# Designing a nanobody against a Sulfurimonas PAS domain S-box protein

The target is a PAS domain S-box protein from Sulfurimonas, or possibly one domain of it: MEHDNHFEFSANSSKDGIWSYDILKQEFNLSKEWKKRLGFAQDEKLGYFDYLGLIPDENRFDHHNAMHDVLENHSGELEYVHFTIQYPLITKSGEELEIEDIGNIFFNDDKKPVKIAGFHRDITNR

The starting nanobody, numbered sequentially along its chain: DVQLVESGGGLVQPGGSLRLSCAASGDIRNINEMGWYRQAPGKQRELVATINYKGKTNYADSVKGRFTISRDNAKNTVYLQMNSLRPEDTAVYYCNAKVLIGPGLYEDYWGQGTLVTVSS

Predicted structure:
């Protein structure tokens, strides 16, 4: 698999909440601008569960269950699978957002997931 | 990480009752579902009952109507009330938690088990 051919950068990528998760290292990365938008310090090392804390309790697992279903239903023929999910989010200041989360789950040669990468898009007023 | 501690096992006569407890600690906010499994000598571990984060329960057919799973969120504890016990309920009972460890990623955590013996 060629490096970066499954994750495209655009002129607007700094406005979107570009994120990634290294499954083996359990390392979550979120763009500095989006951390600030959500109410975190730009240089704060943010764990995935700090982000998860902004999702209302009744929705805490719903999108993860959707992502898990994508993982469980993939055929094993592709080096990645695409996902699109939507969920509510409440920023640290109390602002209510609707998030569209778009990305890919990447697999290694043993058909194990190793990386997730995507972006969060604020769709509150669409 | 999540740690699970079971208690409440023991020896009971057929028709008797026991209540198992499983206290969860650690990263408990990430527990999607908790449950009880059991393993009798020479058999595979089998599902007994589960309760998810919304309180939805599921039971094995062999225990429906006799066993009840419940949760005390304030204590992060799940209970299994076992009534009308039969010799075939004899097993080591294990507490399980299905824990979110990343985006769409779950891992099972297990307690050490508690022995239930139903015998005259």
């Amino acid at each position: 698999m060629e490096h970066d051919n499954h994750f495209e950068f655009s002129a607007n990528s700094s406005k979107d909440g570009i994120w990634s998760y290294d499954i083996l290292k359990q390392e979550f990365n979120l763009s500095k601008e989006w951390k600030k938008r959500l109410g975190f310090a730009q240089d704060e090392k943010l764990g995935y569960f700090d982000y998860l804390g902004l999702i209302p309790d009744e929705n805490r697992f719903d999108h993860h269950n959707a992502m898990h279903d994508v993982l469980e239903n993939h055929s094993g023929e592709l080096e990645y699978v695409h996902f699109t999910i939507q969920y509510p989010l409440i920023t640290k200041s109390g602002e209510e957002l609707e998030i569209e989360d778009i990305g890919n789950i990447f697999f290694n040669d043993d058909k194990k997931p190793v990386k997730i990468a995507g972006f969060h898009r604020d769709i509150t007023n669409r | 990480d999540v740690q699970l501690v079971e208690s409440g096992g023991g020896l009971v006569q057929p028709g008797g009752s026991l209540r198992l407890s499983c206290a969860a600690s650690g990263d408990i906010r990430n527990i999607n579902e908790m449950g009880w499994y059991r393993q009798a000598p020479g058999k595979q571990r089998e599902l007994v009952a589960t309760i998810n984060y919304k309180g939805k329960t599921n039971y094995a057919d062999s225990v429906k109507g006799r066993f009840t799973i419940s949760r005390d969120n304030a204590k992060n504890t799940v209970y299994l009330q076992m009534n009308s016990l039969r010799p075939e309920d004899t097993a080591v009972y294990y507490c399980n938690a299905k824990v979110l460890i990343g985006p769409g990623l779950y891992e099972d955590y297990w307690g050490q088990g508690t022995l239930v013996t139903v015998s005259s």

All structures here, and all verdicts on whether binding rises, falls or holds steady, are computed rather than measured.

1. Problem: What do N32Q in the nanobody's CDR1 loop and Y53L in CDR2 do? Solution: The pair is predicted to be neutral, so the starting design remains the current lead. Q32 trades packing on target F61 for packing and a hydrogen bond with target H64. L53 loses the tyrosine's contacts with target F61 and D62. Other contacts shift too, and the gains may offset the losses.

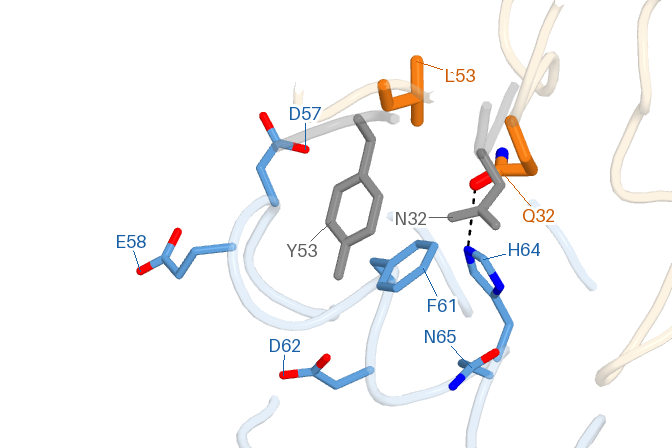
N32Q and Y53L near target F61, D62 and H64, with old side chains gray, new ones orange and target residues blue. These views use one predicted model apiece and draw its polar contacts as dashes; only those that persist from model to model count as bonds in the text.

2. Problem: How does the nanobody fare with R29S, N30K, K54R and L100M? Solution: Computed binding goes up, and this variant becomes the current lead. M100 keeps the leucine's contacts with target F49, F61 and H64 and adds L52, perhaps because methionine is longer and more flexible. R54 retains the salt bridge to target D62 and adds a hydrogen bond to the backbone of E58. Position 30 still rests on target F49, while position 29 loses its backbone bond to target R60. No single replacement can take the credit.

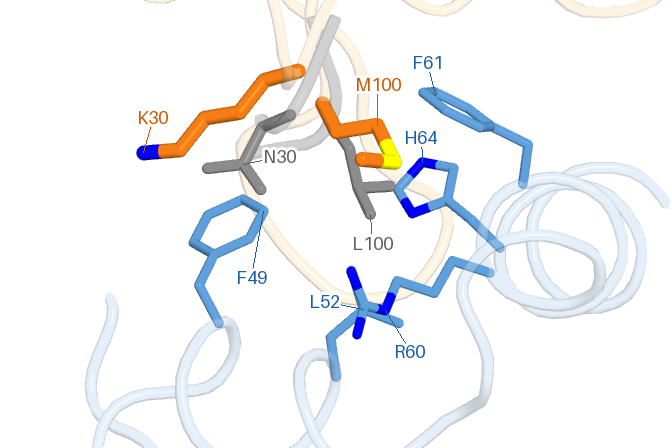
L100M and N30K with target F49, L52, F61 and H64.

3. Problem: What follows from K30R, Y53W, R54L and G104S? Solution: The variant ranks far worse than the current lead. No reliable complex is predicted, so its contacts are unknown. Leucine cannot reproduce the salt bridge from R54 to target D62, and the other replacements alter residues that touched target F49, F61, D62 and H68. Any of them could contribute.

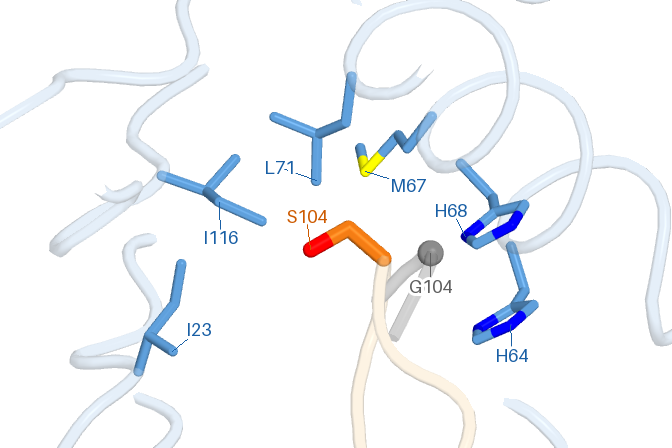
G104S with target H64, M67, H68 and L71.

4. Problem: What is the effect of G104L and Y106K in CDR3? Solution: The predicted effect is negative. L104 nestles against target M67, H68, L71, I105 and I116, but the glycine's backbone hydrogen bond to H68 disappears. K106 only grazes target H64, whereas the tyrosine lay against H64 and H68 and bonded to N65. Binder I101 and L105 also lose backbone bonds, suggesting that the added packing comes at the expense of the loop's fit.

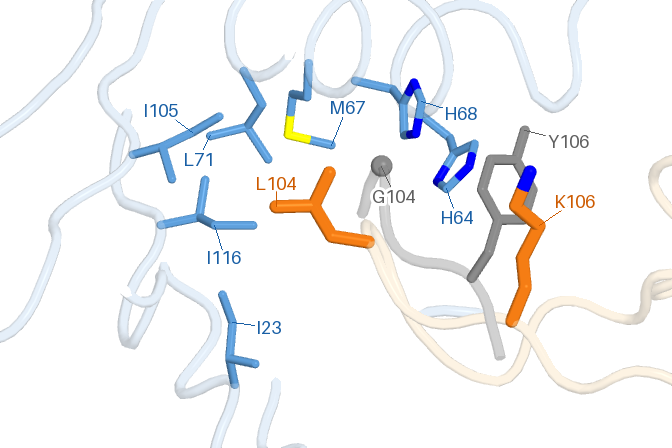
G104L and Y106K with target H64, M67, H68 and L71.

5. Problem: How do N32D, Y53K, G102T and Y106D act together? Solution: Computed binding drops sharply, and the nanobody cannot be placed on the target with confidence. In the current lead, these positions form hydrogen bonds to target D62, H64 and N65 and pack against F61 and H68. Changing all three loops at once may disturb too much of that network, though the cause cannot be narrowed down.

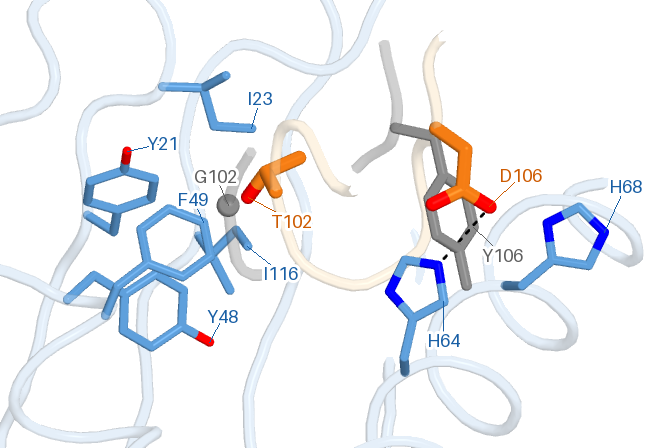
G102T and Y106D with target Y21, H64 and H68.

6. Problem: What happens with G55S and Y106D? Solution: This variant ranks better and takes over as the current lead. Binder position 55 has no lasting target contact before or after. D106 stays against target H64 and gains a hydrogen bond to it, giving up the tyrosine's contacts with N65 and H68. Binder L105 loses its backbone bond to H64. A carboxylate is a good partner for histidine, which may explain the gain, although S55 could act indirectly. Y106D alone is thus unlikely to explain the previous variant's fall.

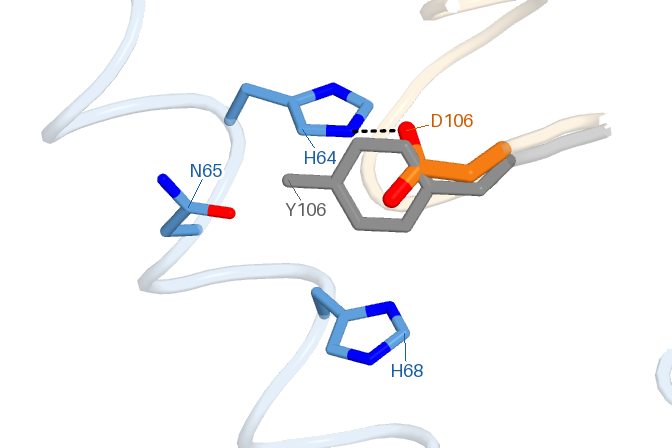
Y106D with target H64, N65 and H68.

7. Problem: Where do N32W and G104T leave the design? Solution: They are predicted to be deleterious. W32 spreads over target F61, H64 and H68, bonding to H64 in place of N65. T104 touches target M67 and L71 but lacks the glycine's backbone bonds to H64 and H68. A branched side chain may prevent a loop shape that glycine adopts easily, though the tryptophan could also be responsible.

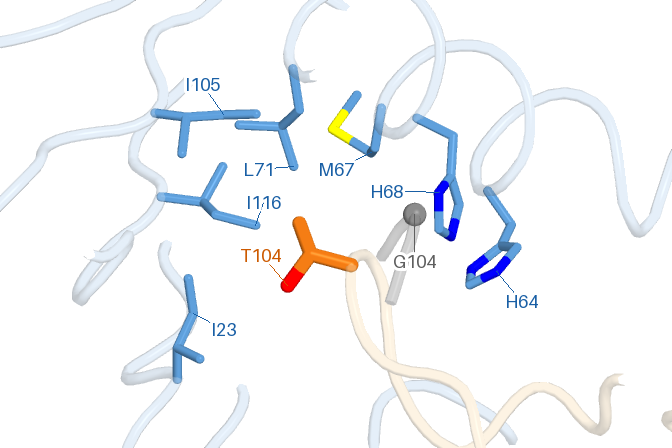
G104T with target H64, M67, H68 and L71.

8. Problem: What does G102F do on its own? Solution: The predicted effect is strongly negative. The ring reaches target I23, I105, P113 and I116, but the glycine's backbone bond to H64 is gone. So are the hydrogen bonds from binder N32 to target N65 and from binder Y53 to target D62. Losses in the other loops suggest that making room for the ring shifts the whole nanobody.

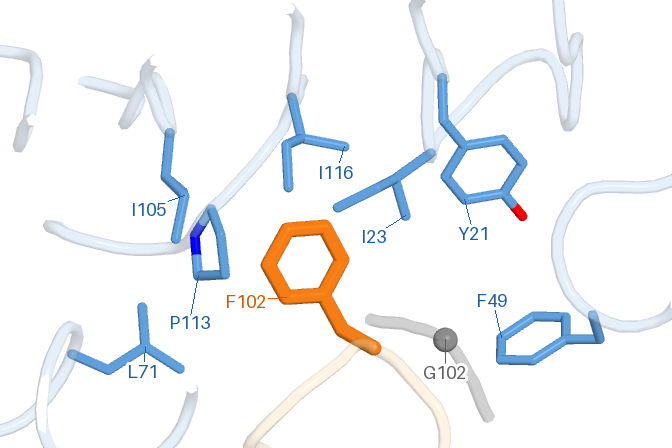
G102F with target I23, I105, P113 and I116.

9. Problem: How does a variant with Y53D and P103W compare? Solution: It ranks far below the current lead. W103 keeps the proline's contacts with target Y21, Y48 and I116 and adds W19, F28, H63 and M67, yet neighboring binder G102 loses its bond to target H64. D53 still touches target F61 but no longer bonds to D62. Repulsion between the two aspartates and crowding by the tryptophan are both plausible causes.

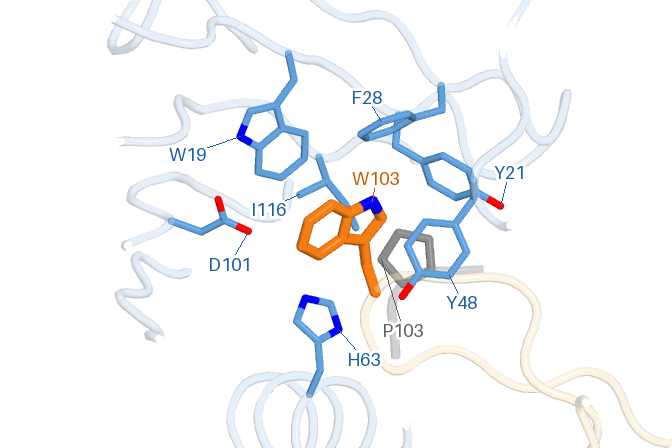
P103W with target W19, Y21, F28, Y48 and I116.

10. Problem: What comes of K30M, Y53T, R54K and G104L? Solution: Computed binding falls a long way. M30 extends its packing from target F49 to L52 and R60, and L104 again covers the patch around target M67 and L71 while losing the backbone bond to H68. T53 drops the contacts with target D62, while K54 keeps the salt bridge to that residue but loses the bond to target E58. The extra hydrophobic contact apparently fails to repay the missing hydrogen bonds.

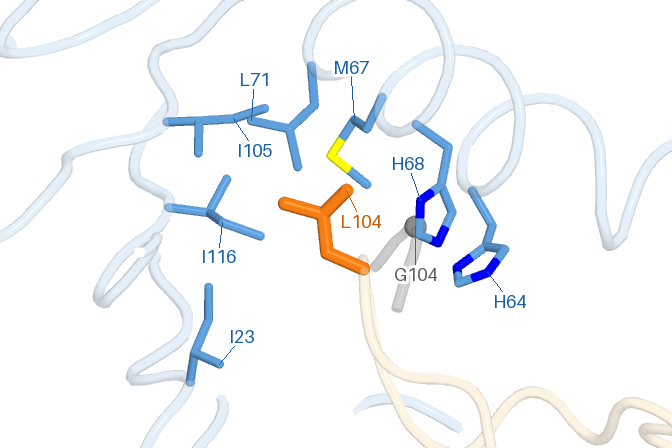
G104L with target M67, H68, L71, I105 and I116.

11. Problem: What does the single replacement I101S change? Solution: It is predicted to be beneficial and is carried into the current lead. The isoleucine made a backbone hydrogen bond to target Y21, whereas the serine merely brushes target Y21, Q26 and F49. The contacts do not explain this gain.

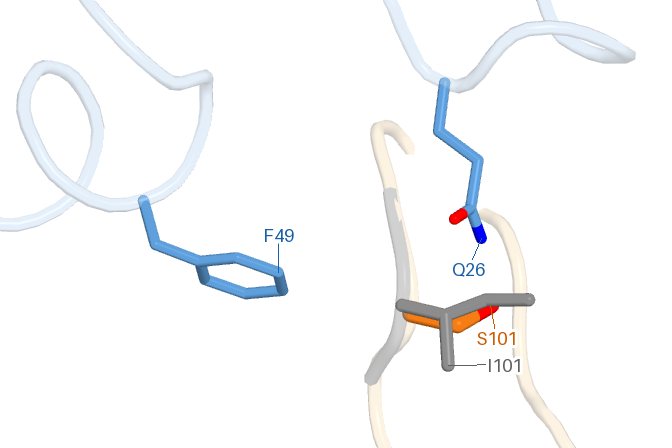
I101S with target Q26 and F49.

12. Problem: How does the design respond to I31N and G104M? Solution: It ranks much worse. Binder position 31 only skims target F61 either way. M104 lies against target M67, H68, L71, I105 and I116, with a backbone bond to H68 instead of H64, and binder L105 loses touch with target L71. The methionine may displace its neighbor, although N31 could also unsettle CDR1.

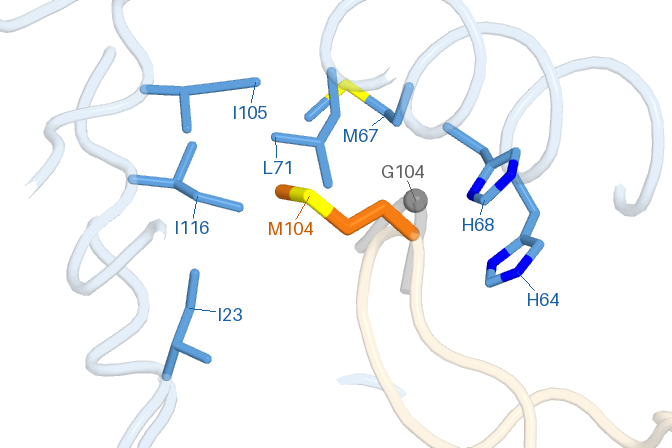
G104M with target H64, M67, H68 and L71.

13. Problem: What about I31L, N32P, R54I and D106N? Solution: Computed binding goes down. L31 remains marginal at target F61, and N106 preserves the hydrogen bond to target H64. P32 keeps its packing on F61 but loses the bond to target N65, and I54 forfeits the salt bridge to target D62. These polar losses are likely contributors, alongside reduced packing by binder K30, Y53 and M100.

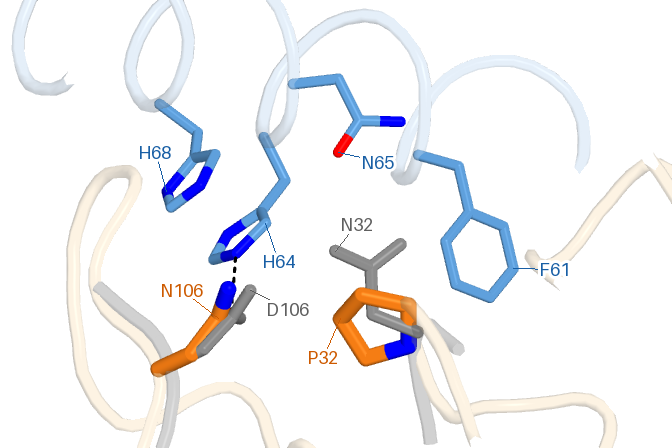
N32P and D106N with target F61, H64 and N65.

14. Problem: What is the result of Y53R alone? Solution: The variant ranks worse than the current lead. Arginine still leans on target F61 but loses the tyrosine's packing and hydrogen bond with D62, and no salt bridge forms despite the opposite charges. Tyrosine seems better shaped to engage both residues. Y53L was tolerated in the first variant, but in a different background where N32Q may have compensated.

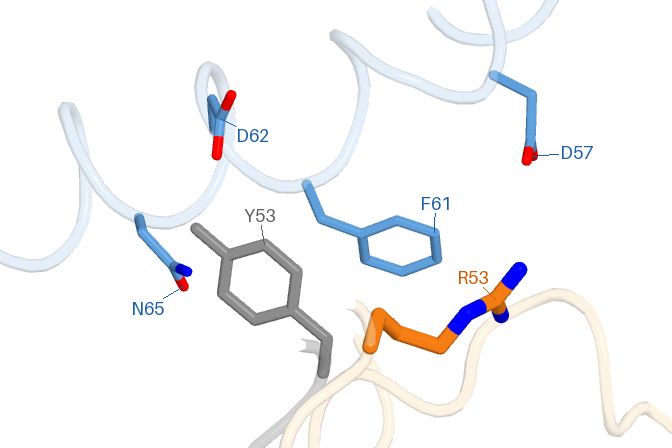
Y53R with target D57, F61, D62 and N65.

15. Problem: What do S29P and G102W bring? Solution: Together they are predicted to be strongly deleterious. Binder position 29 stays in only faint contact with target F61. W102 meets target Y21, I23, P113 and I116 but gives up the backbone bond to H64. Binder L105 comes away from target I23, and binder Y53 stops packing on target D62. The resemblance to G102F points to bulk at 102 as the likelier cause.

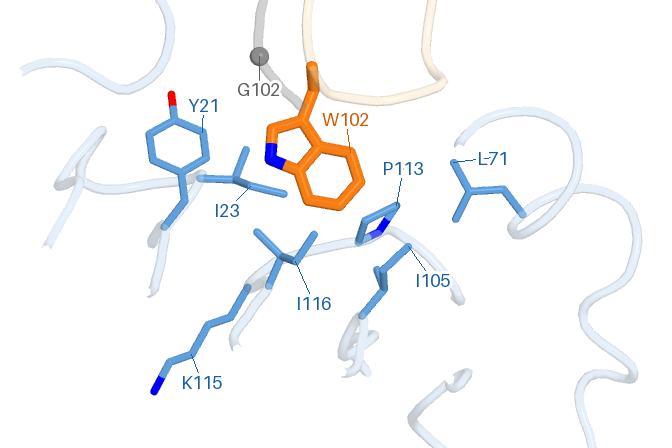
G102W with target Y21, I23, P113 and I116.

The best design overall carries R29S, N30K, K54R, G55S, L100M, I101S and Y106D. It ranks far better than the start, and its interface is predicted with confidence.

Its sequence: DVQLVESGGGLVQPGGSLRLSCAASGDISKINEMGWYRQAPGKQRELVATINYRSKTNYADSVKGRFTISRDNAKNTVYLQMNSLRPEDTAVYYCNAKVMSGPGLDEDYWGQGTLVTVSS

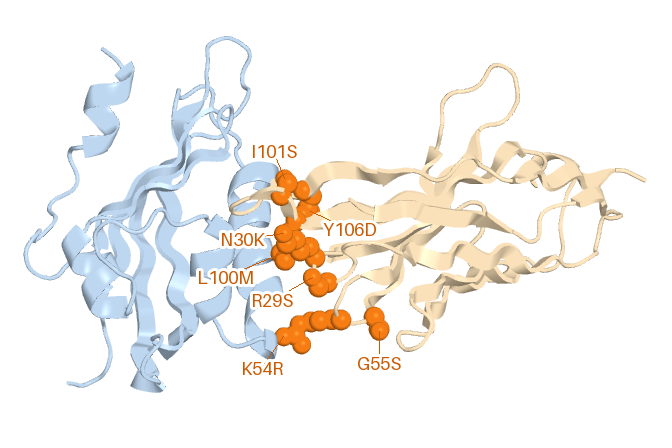
The final complex, with the target pale blue, the nanobody pale orange and side chains that differ from the start as orange spheres.

The predictions favor a CDR3 that combines hydrophobic packing with close backbone contact. Flexible M100 covers target F49, L52, F61 and H64, compact P103 sits against target Y21, Y48 and I116, and L105 meets target I23 and L71. Target H64 is the polar hub, bonding to the backbones of binder G102 and G104 and to D106. Serine is preferred over isoleucine at binder position 101, for reasons that remain unclear.

In the other loops, the favored residues pair packing with polar interactions. K30 rests on target F49, while a small amide at 32 and tyrosine at 53 both touch target F61 and bond to N65 and D62, respectively. A positive side chain at 54 supplies the salt bridge to target D62.

The predictions argue against bulk at binder position 102 and arginine at 53. Every variant that replaces G104, enlarges P103 or removes the charge at 54 also ranks lower, although those replacements always come with others. On this target, a larger side chain that touches more residues tends to be a poor trade when existing hydrogen bonds are lost.